Engineer: The target is a phosphopantetheine-binding protein from Actinomycetes: MSDDTGSAIDALDAAEFPLTRESVVADIAEVLGVERQAVTGGTDLIDHGLDSIRTMYLVEKWQALGVDIQFFDLVDDSTVDGWWRALEAKMKDGGGES

The starting nanobody, numbered sequentially along its chain, is: QVQLVESGGGSAQPGGSLRLSCAVSGSLSSFVVLGWFRQAPGKQRELVARIATYNGYANYADSVKGRFTISRDNGWNTVYLQSNSLKPEDSAVYYCNVIDFPSPSVGPLHYWGQGTQVTVSS

The two are predicted to dock like this:
């Protein structure tokens, strides 16, 4: 039983970061057409049918939220954990090099 | 048929304020990013501010942070840009922009307004 506070539901507290791990998993599940429970950190997205069109959809969606993620940031590790780590790094760095 | 109608542009003195509005009509999905871009003569069009329907998250260009605020009405039918502490370098044509993310198979759909001129005297 988890009634965790400070989650993505409280958008004001999430204002420092435009994405959460939970929202990223939800986005990935949507493009794969699966339930969120089917998406785990080790899930290989290519093996689960993610193609370049749906990948670019996600990239543009996350870019529109202000995250400086590029397609090339995601190609080295096609697991959910790999993608979350890349996104998290971009959000912590403010989306780029100084 | 998505339509964007901008208003509120005009002239201001340095330090003044303008409130831009963009009326948004048509059929949009539940995940939409609305925003403002601007383009000064001889310069590239640049992002000013965006706000997402998903979580209300707003992001701003560094050049306007602390001076400009993007907001919206409760129904997301109008998006505003409150532009305070205006400077001559804020002079540009301001464009309303909407990106709709209806589904991966349709892809992102981009809509632009016609632009409204903002002129800050020097």

Analyst: All structures and binding changes here are computed predictions, not measurements.

Engineer: Binder Y54, in CDR2, rests against target S23. How would affinity compare with Y54E alone?

Analyst: Predicted affinity is roughly unchanged, so the starting design remains the current lead. The binder shifts, and E54 sits near the similarly negative target D27, apparently at little net cost.

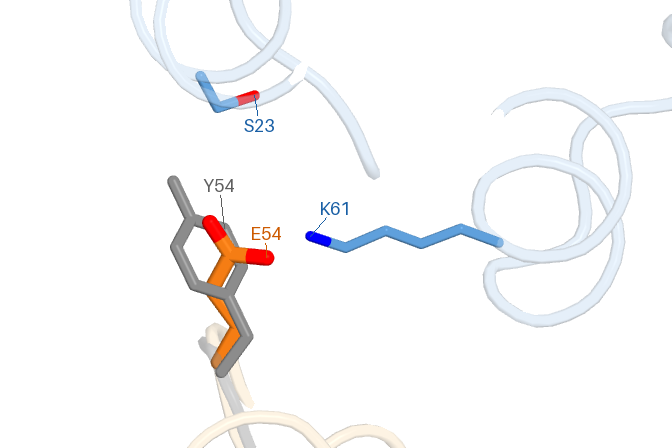
Y54E near target S23 and K61, with the old side chain gray, the new one orange and target residues blue. Each close-up shows one of several predicted models, with close polar atoms joined by dashes; only those that persist from model to model count as bonds in the text.

Engineer: Y54T shrinks that same neighbor of target S23. Which binds more tightly, variant or current lead?

Analyst: Neither, by prediction, so the lead stands. T54 has no stable target contact, while binder S103 gains a backbone hydrogen bond to target Y57, perhaps compensating.

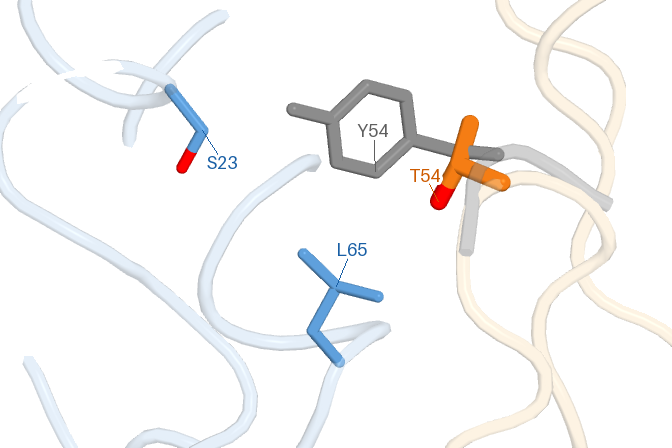
Y54T with target S23 and L65.

Engineer: Binder H110 hydrogen-bonds to target E60 and Y54 meets target S23, while binder A58 and L109 lack steady contacts. Would Y54T+A58I+L109E+H110K strengthen binding?

Analyst: No, it is predicted to weaken. No reliable pose emerges. Losing the histidine's bond might matter, but no single replacement can be blamed.

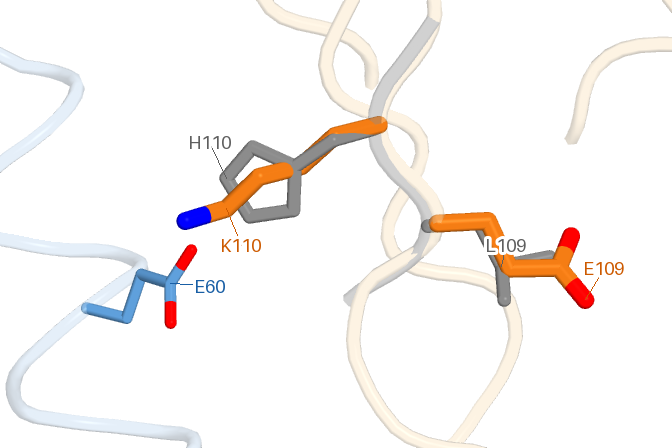
H110K and L109E, overlaid on the current lead's pose, with target E60.

Engineer: Binder S103, in CDR3, grazes target Y57. Is S103L better, worse or a tie?

Analyst: Worse, as modelled. Leucine also only grazes that tyrosine, so the contacts don't explain the drop. Extra bulk may suit this loop poorly.

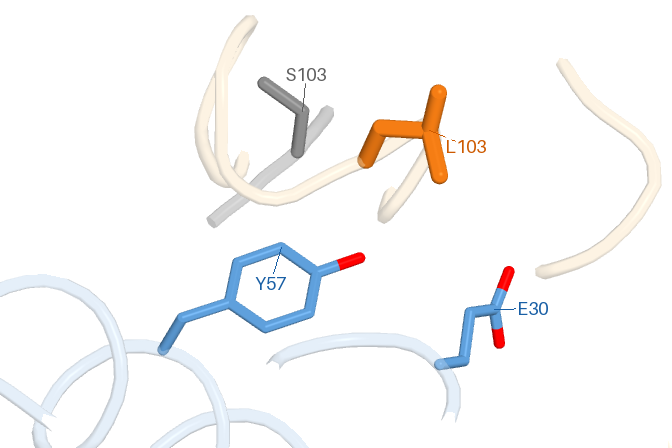
S103L with target E30 and Y57.

Engineer: S103G removes the side chain at that light contact. What is the effect on affinity?

Analyst: Predicted affinity increases, making this the current lead. The pose adjusts and G103 forms a backbone hydrogen bond to target Y57. Binder Y54 also gains a hydrogen bond to the target's P18 backbone and packing against its L65. Glycine's small size and flexibility may let the loop settle closer.

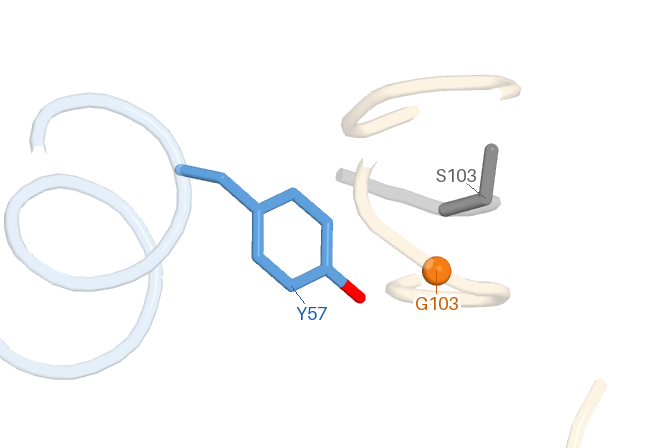
S103G with target Y57.

Engineer: Binder N55 hydrogen-bonds to the target's P18 backbone, and binder G56 has no regular partner. In CDR3, F101 lies against target Y57, E60, K61 and A64, with a backbone hydrogen bond to that tyrosine, while P104 covers target V31, R54 and Y57. Does N55P+G56P+F101S+P104V weaken binding?

Analyst: Yes, the predicted loss is large, and the binder cannot be placed with confidence. Removing a central aromatic ring could hurt, as could forcing consecutive prolines into CDR2, but their effects aren't separable.

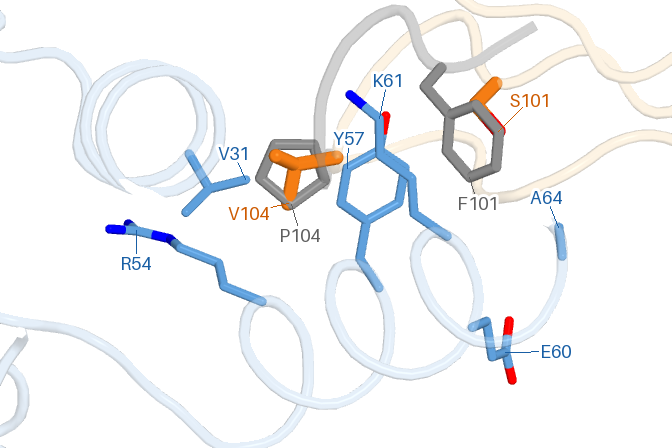
F101S and P104V with target V31, R54, Y57, E60, K61 and A64.

Engineer: Imagine R50L+Y57V+F101E+G107W, again changing F101 on the target helix. Binder R50 hydrogen-bonds to the backbone of target Q63 and A64, binder Y57 rests on target F17 and P18, and binder G107 brushes target Y57. How would affinity compare?

Analyst: It is expected to be far lower, with no dependable pose. One possible contributor is putting a negative glutamate where the phenyl ring lay against target E60.

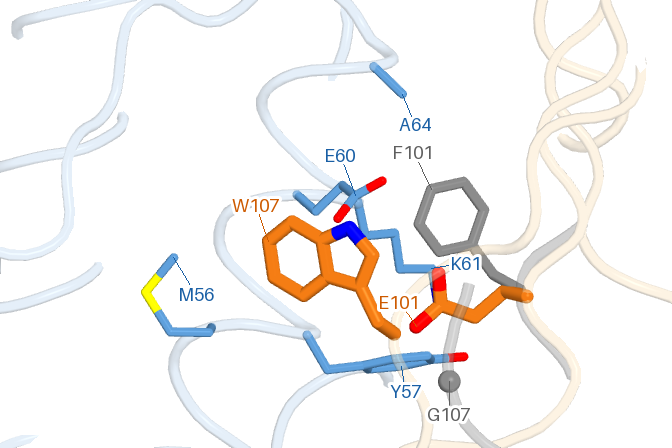
F101E and G107W, overlaid on the current lead's pose, with target M56, Y57, E60, K61 and A64.

Engineer: G56F+Y57F+N59Q+G107S revisits binder G56, Y57 and G107, and adds N59, which skims target G66. Does this variant or the current lead bind more tightly?

Analyst: The current lead, by a wide predicted margin. The variant's placement is too uncertain to show contacts. Replacing two glycines may restrict the loops, though the other replacements could also contribute.

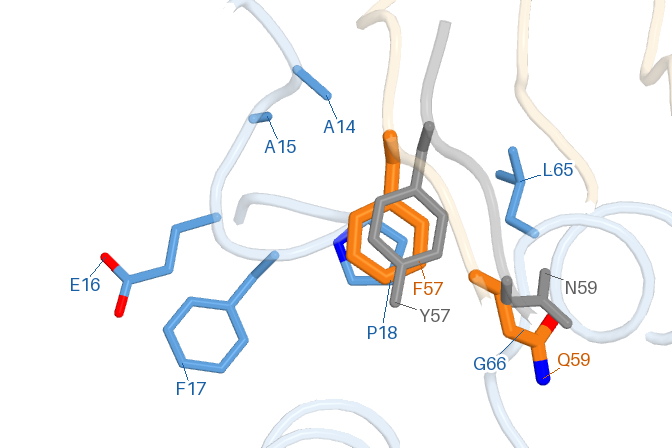
Binder Y57F and N59Q with target A14 through P18, L65 and G66.

Engineer: Binder F31, in CDR1, leans on target K61 and L65. Would F31M make binding stronger?

Analyst: No, modelled binding weakens. M31 keeps target K61 but loses L65, and binder Y54 loses its bond to target P18. In this setting, the ring may help support neighboring contacts.

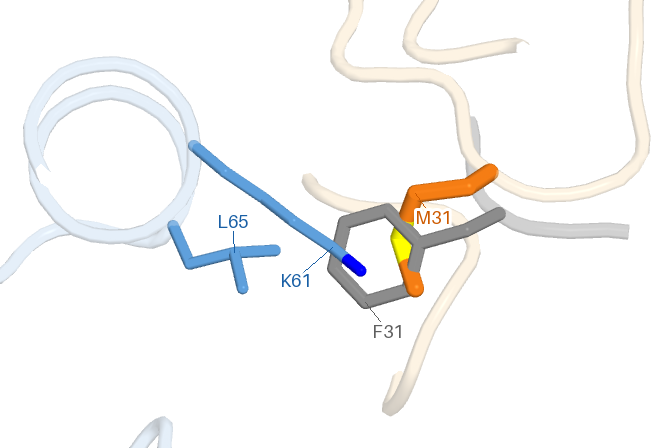
F31M with target K61 and L65.

Engineer: F101Y adds a hydroxyl to the ring lying across target Y57, E60, K61 and A64. Better, worse or tie?

Analyst: Worse, in the prediction. Y101 retains the backbone hydrogen bond and most packing, but no longer rests against target E60. The site seems to prefer a ring without a polar tip.

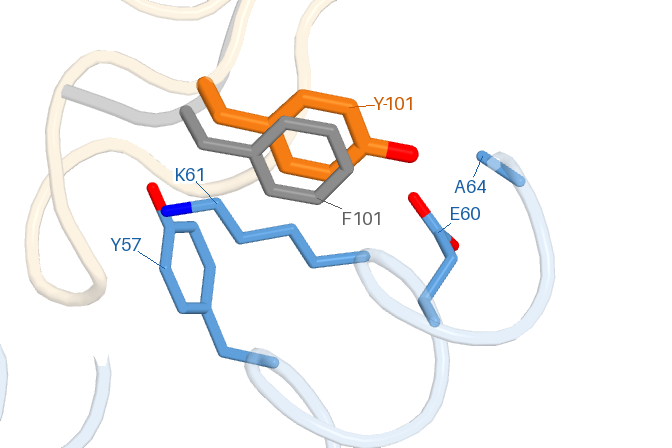
F101Y with target Y57, E60, K61 and A64.

Engineer: Binder Y54 now contacts target P18, S23 and L65, whereas binder T53, A58 and S105 have no lasting contacts. How does T53S+Y54E+A58K+S105E affect affinity?

Analyst: Computed affinity rises, and all four carry into the current lead. E105 forms a salt bridge with target R54, and K58 just reaches target D10. Binder S53 stays unengaged, while E54 gives up the tyrosine's contacts and sits near negative target D27. Charge pairing plausibly helps, but no variant isolates it.

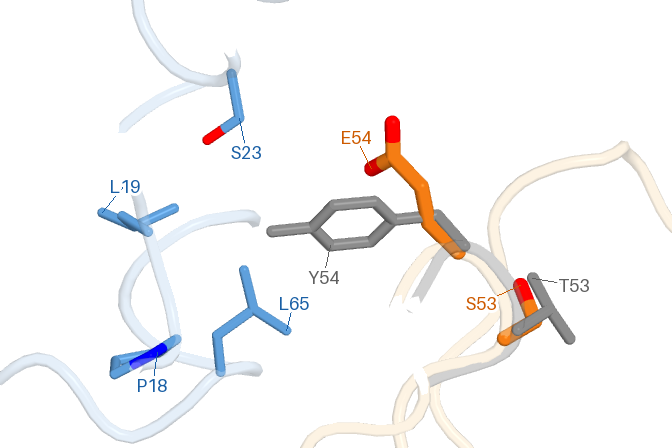
Y54E and T53S with target P18, L19, S23 and L65.

Engineer: Binder F31 still meets target K61 and L65. Does F31M weaken binding in this lead?

Analyst: No, predicted binding looks unaffected, and F31 stays. Methionine again loses target L65, but the binder moves and its E54 forms a salt bridge with target K61. That may offset the loss, an option the earlier tyrosine lacked.

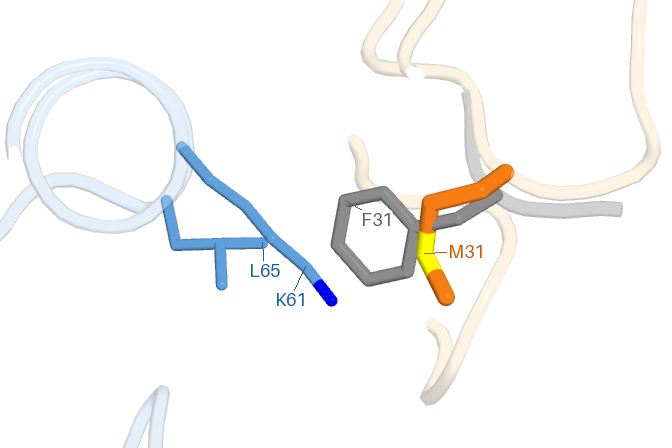
F31M in the E54-bearing binder, with target K61 and L65.

Engineer: Binder R50 presses on target A64 and hydrogen-bonds to the backbone there and at Q63. How would a version with R50S compare?

Analyst: It has higher predicted affinity and becomes the current lead. The pose changes and S50 only brushes target A64. The lost bonds don't explain a gain; perhaps a smaller side chain lets the binder seat more comfortably.

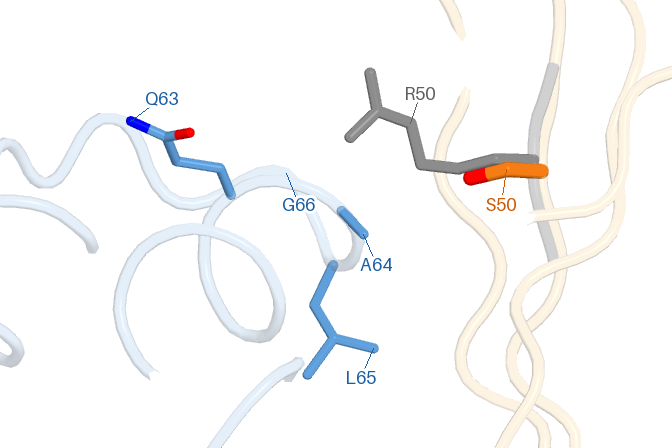
R50S with target Q63, A64, L65 and G66.

Engineer: Binder V33, in CDR1, sits against target A64. Which binds more tightly, V33I or the current lead?

Analyst: They look equivalent in the prediction, so valine stays. Isoleucine reaches both target A64 and L65 in a shifted pose, suggesting room for a little more nonpolar bulk without much reward.

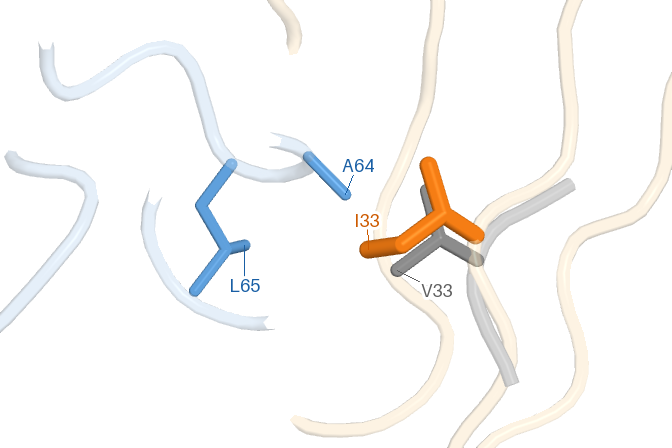
V33I with target A64 and L65.

Engineer: Binder Y57 spans target A15 through P18. Binder V33 meets target A64, which binder I99 grazes, and G107 brushes target Y57. Would V33I+Y57A+I99P+G107T strengthen binding?

Analyst: No, it is predicted to weaken greatly. The binder repositions: A57 loses target E16, T107 disengages, and F31 loses target K61 and L65. Binder I33 and V32 reach target L65, N55 bonds to the target's F17 backbone, and E54 leaves target D27, yet these don't compensate. Since V33I alone is tolerated, the lost ring or altered CDR3 seems the likelier cause.

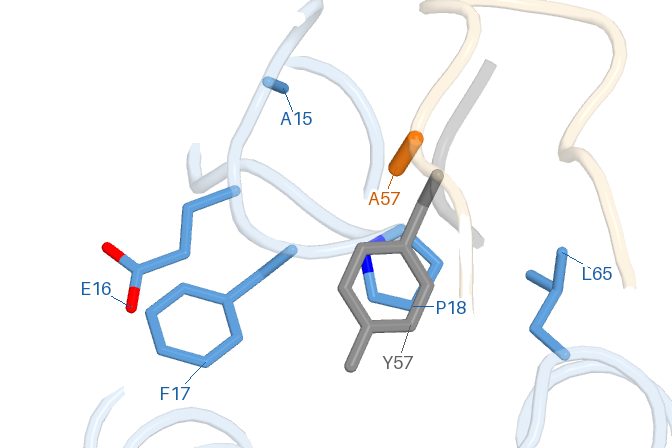
Binder Y57A with target A15, E16, F17, P18 and L65.

Engineer: Binder P104 nestles against target V31, R54 and Y57. Would you call P104D better, worse or a tie?

Analyst: Worse, as computed. D104 keeps those contacts and adds a salt bridge with target R54, so contacts alone don't account for it. Proline's rigidity may matter, or partly burying a charge beside binder E105 may be costly.

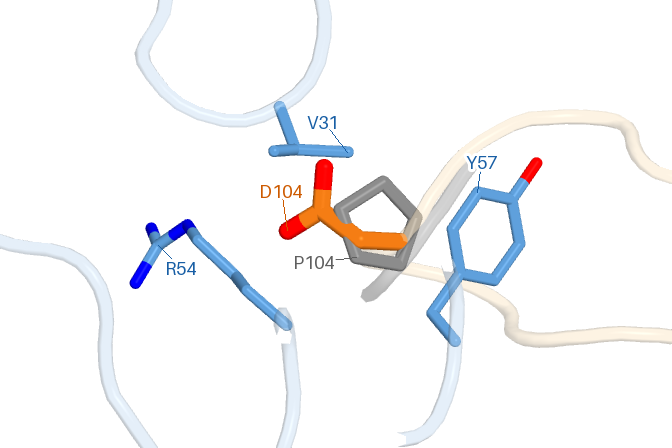
P104D with target V31, R54 and Y57.

Engineer: Which design comes out best overall?

Analyst: The one carrying R50S+T53S+Y54E+A58K+S103G+S105E, predicted to bind far better than the start, with a confidently modelled interface: QVQLVESGGGSAQPGGSLRLSCAVSGSLSSFVVLGWFRQAPGKQRELVASIASENGYKNYADSVKGRFTISRDNGWNTVYLQSNSLKPEDSAVYYCNVIDFPGPEVGPLHYWGQGTQVTVSS

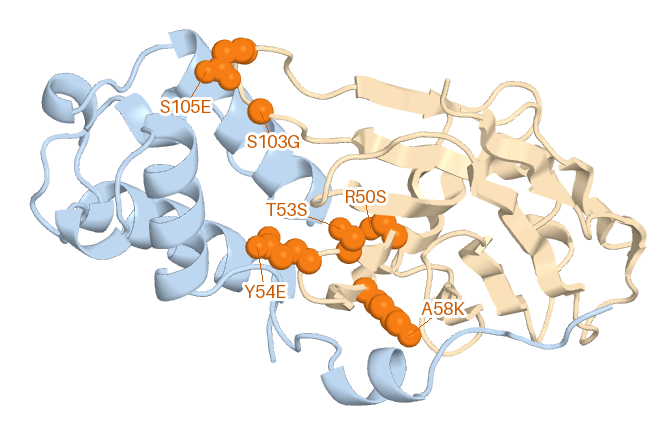
The final complex, with the target pale blue, the binder pale orange and side chains that differ from the start as orange spheres.

Engineer: What does this target want from a binder?

Analyst: The predictions favor nonpolar packing along the target helix from R54 to L65, supplied by binder F31, V33, F101, P104 and P108. They prefer phenylalanine at 101, proline at 104, glycine at 103 for a backbone bond to target Y57, and serine over arginine at 50. On the target's A15 to P18 loop, binder Y57 provides an aromatic surface and N55 provides hydrogen bonds.

Around that core, the favored design pairs opposite charges: binder E105 with target R54, and binder K58 and framework R72 with target D10, though their individual value is untested. Binder position 54 tolerates several side chains.

The predictions disfavor leucine at binder 103, a hydroxyl on the ring at 101 and aspartate at 104. The largest predicted losses come from combined replacements that alter binder Y57 or F101 together with loop glycines.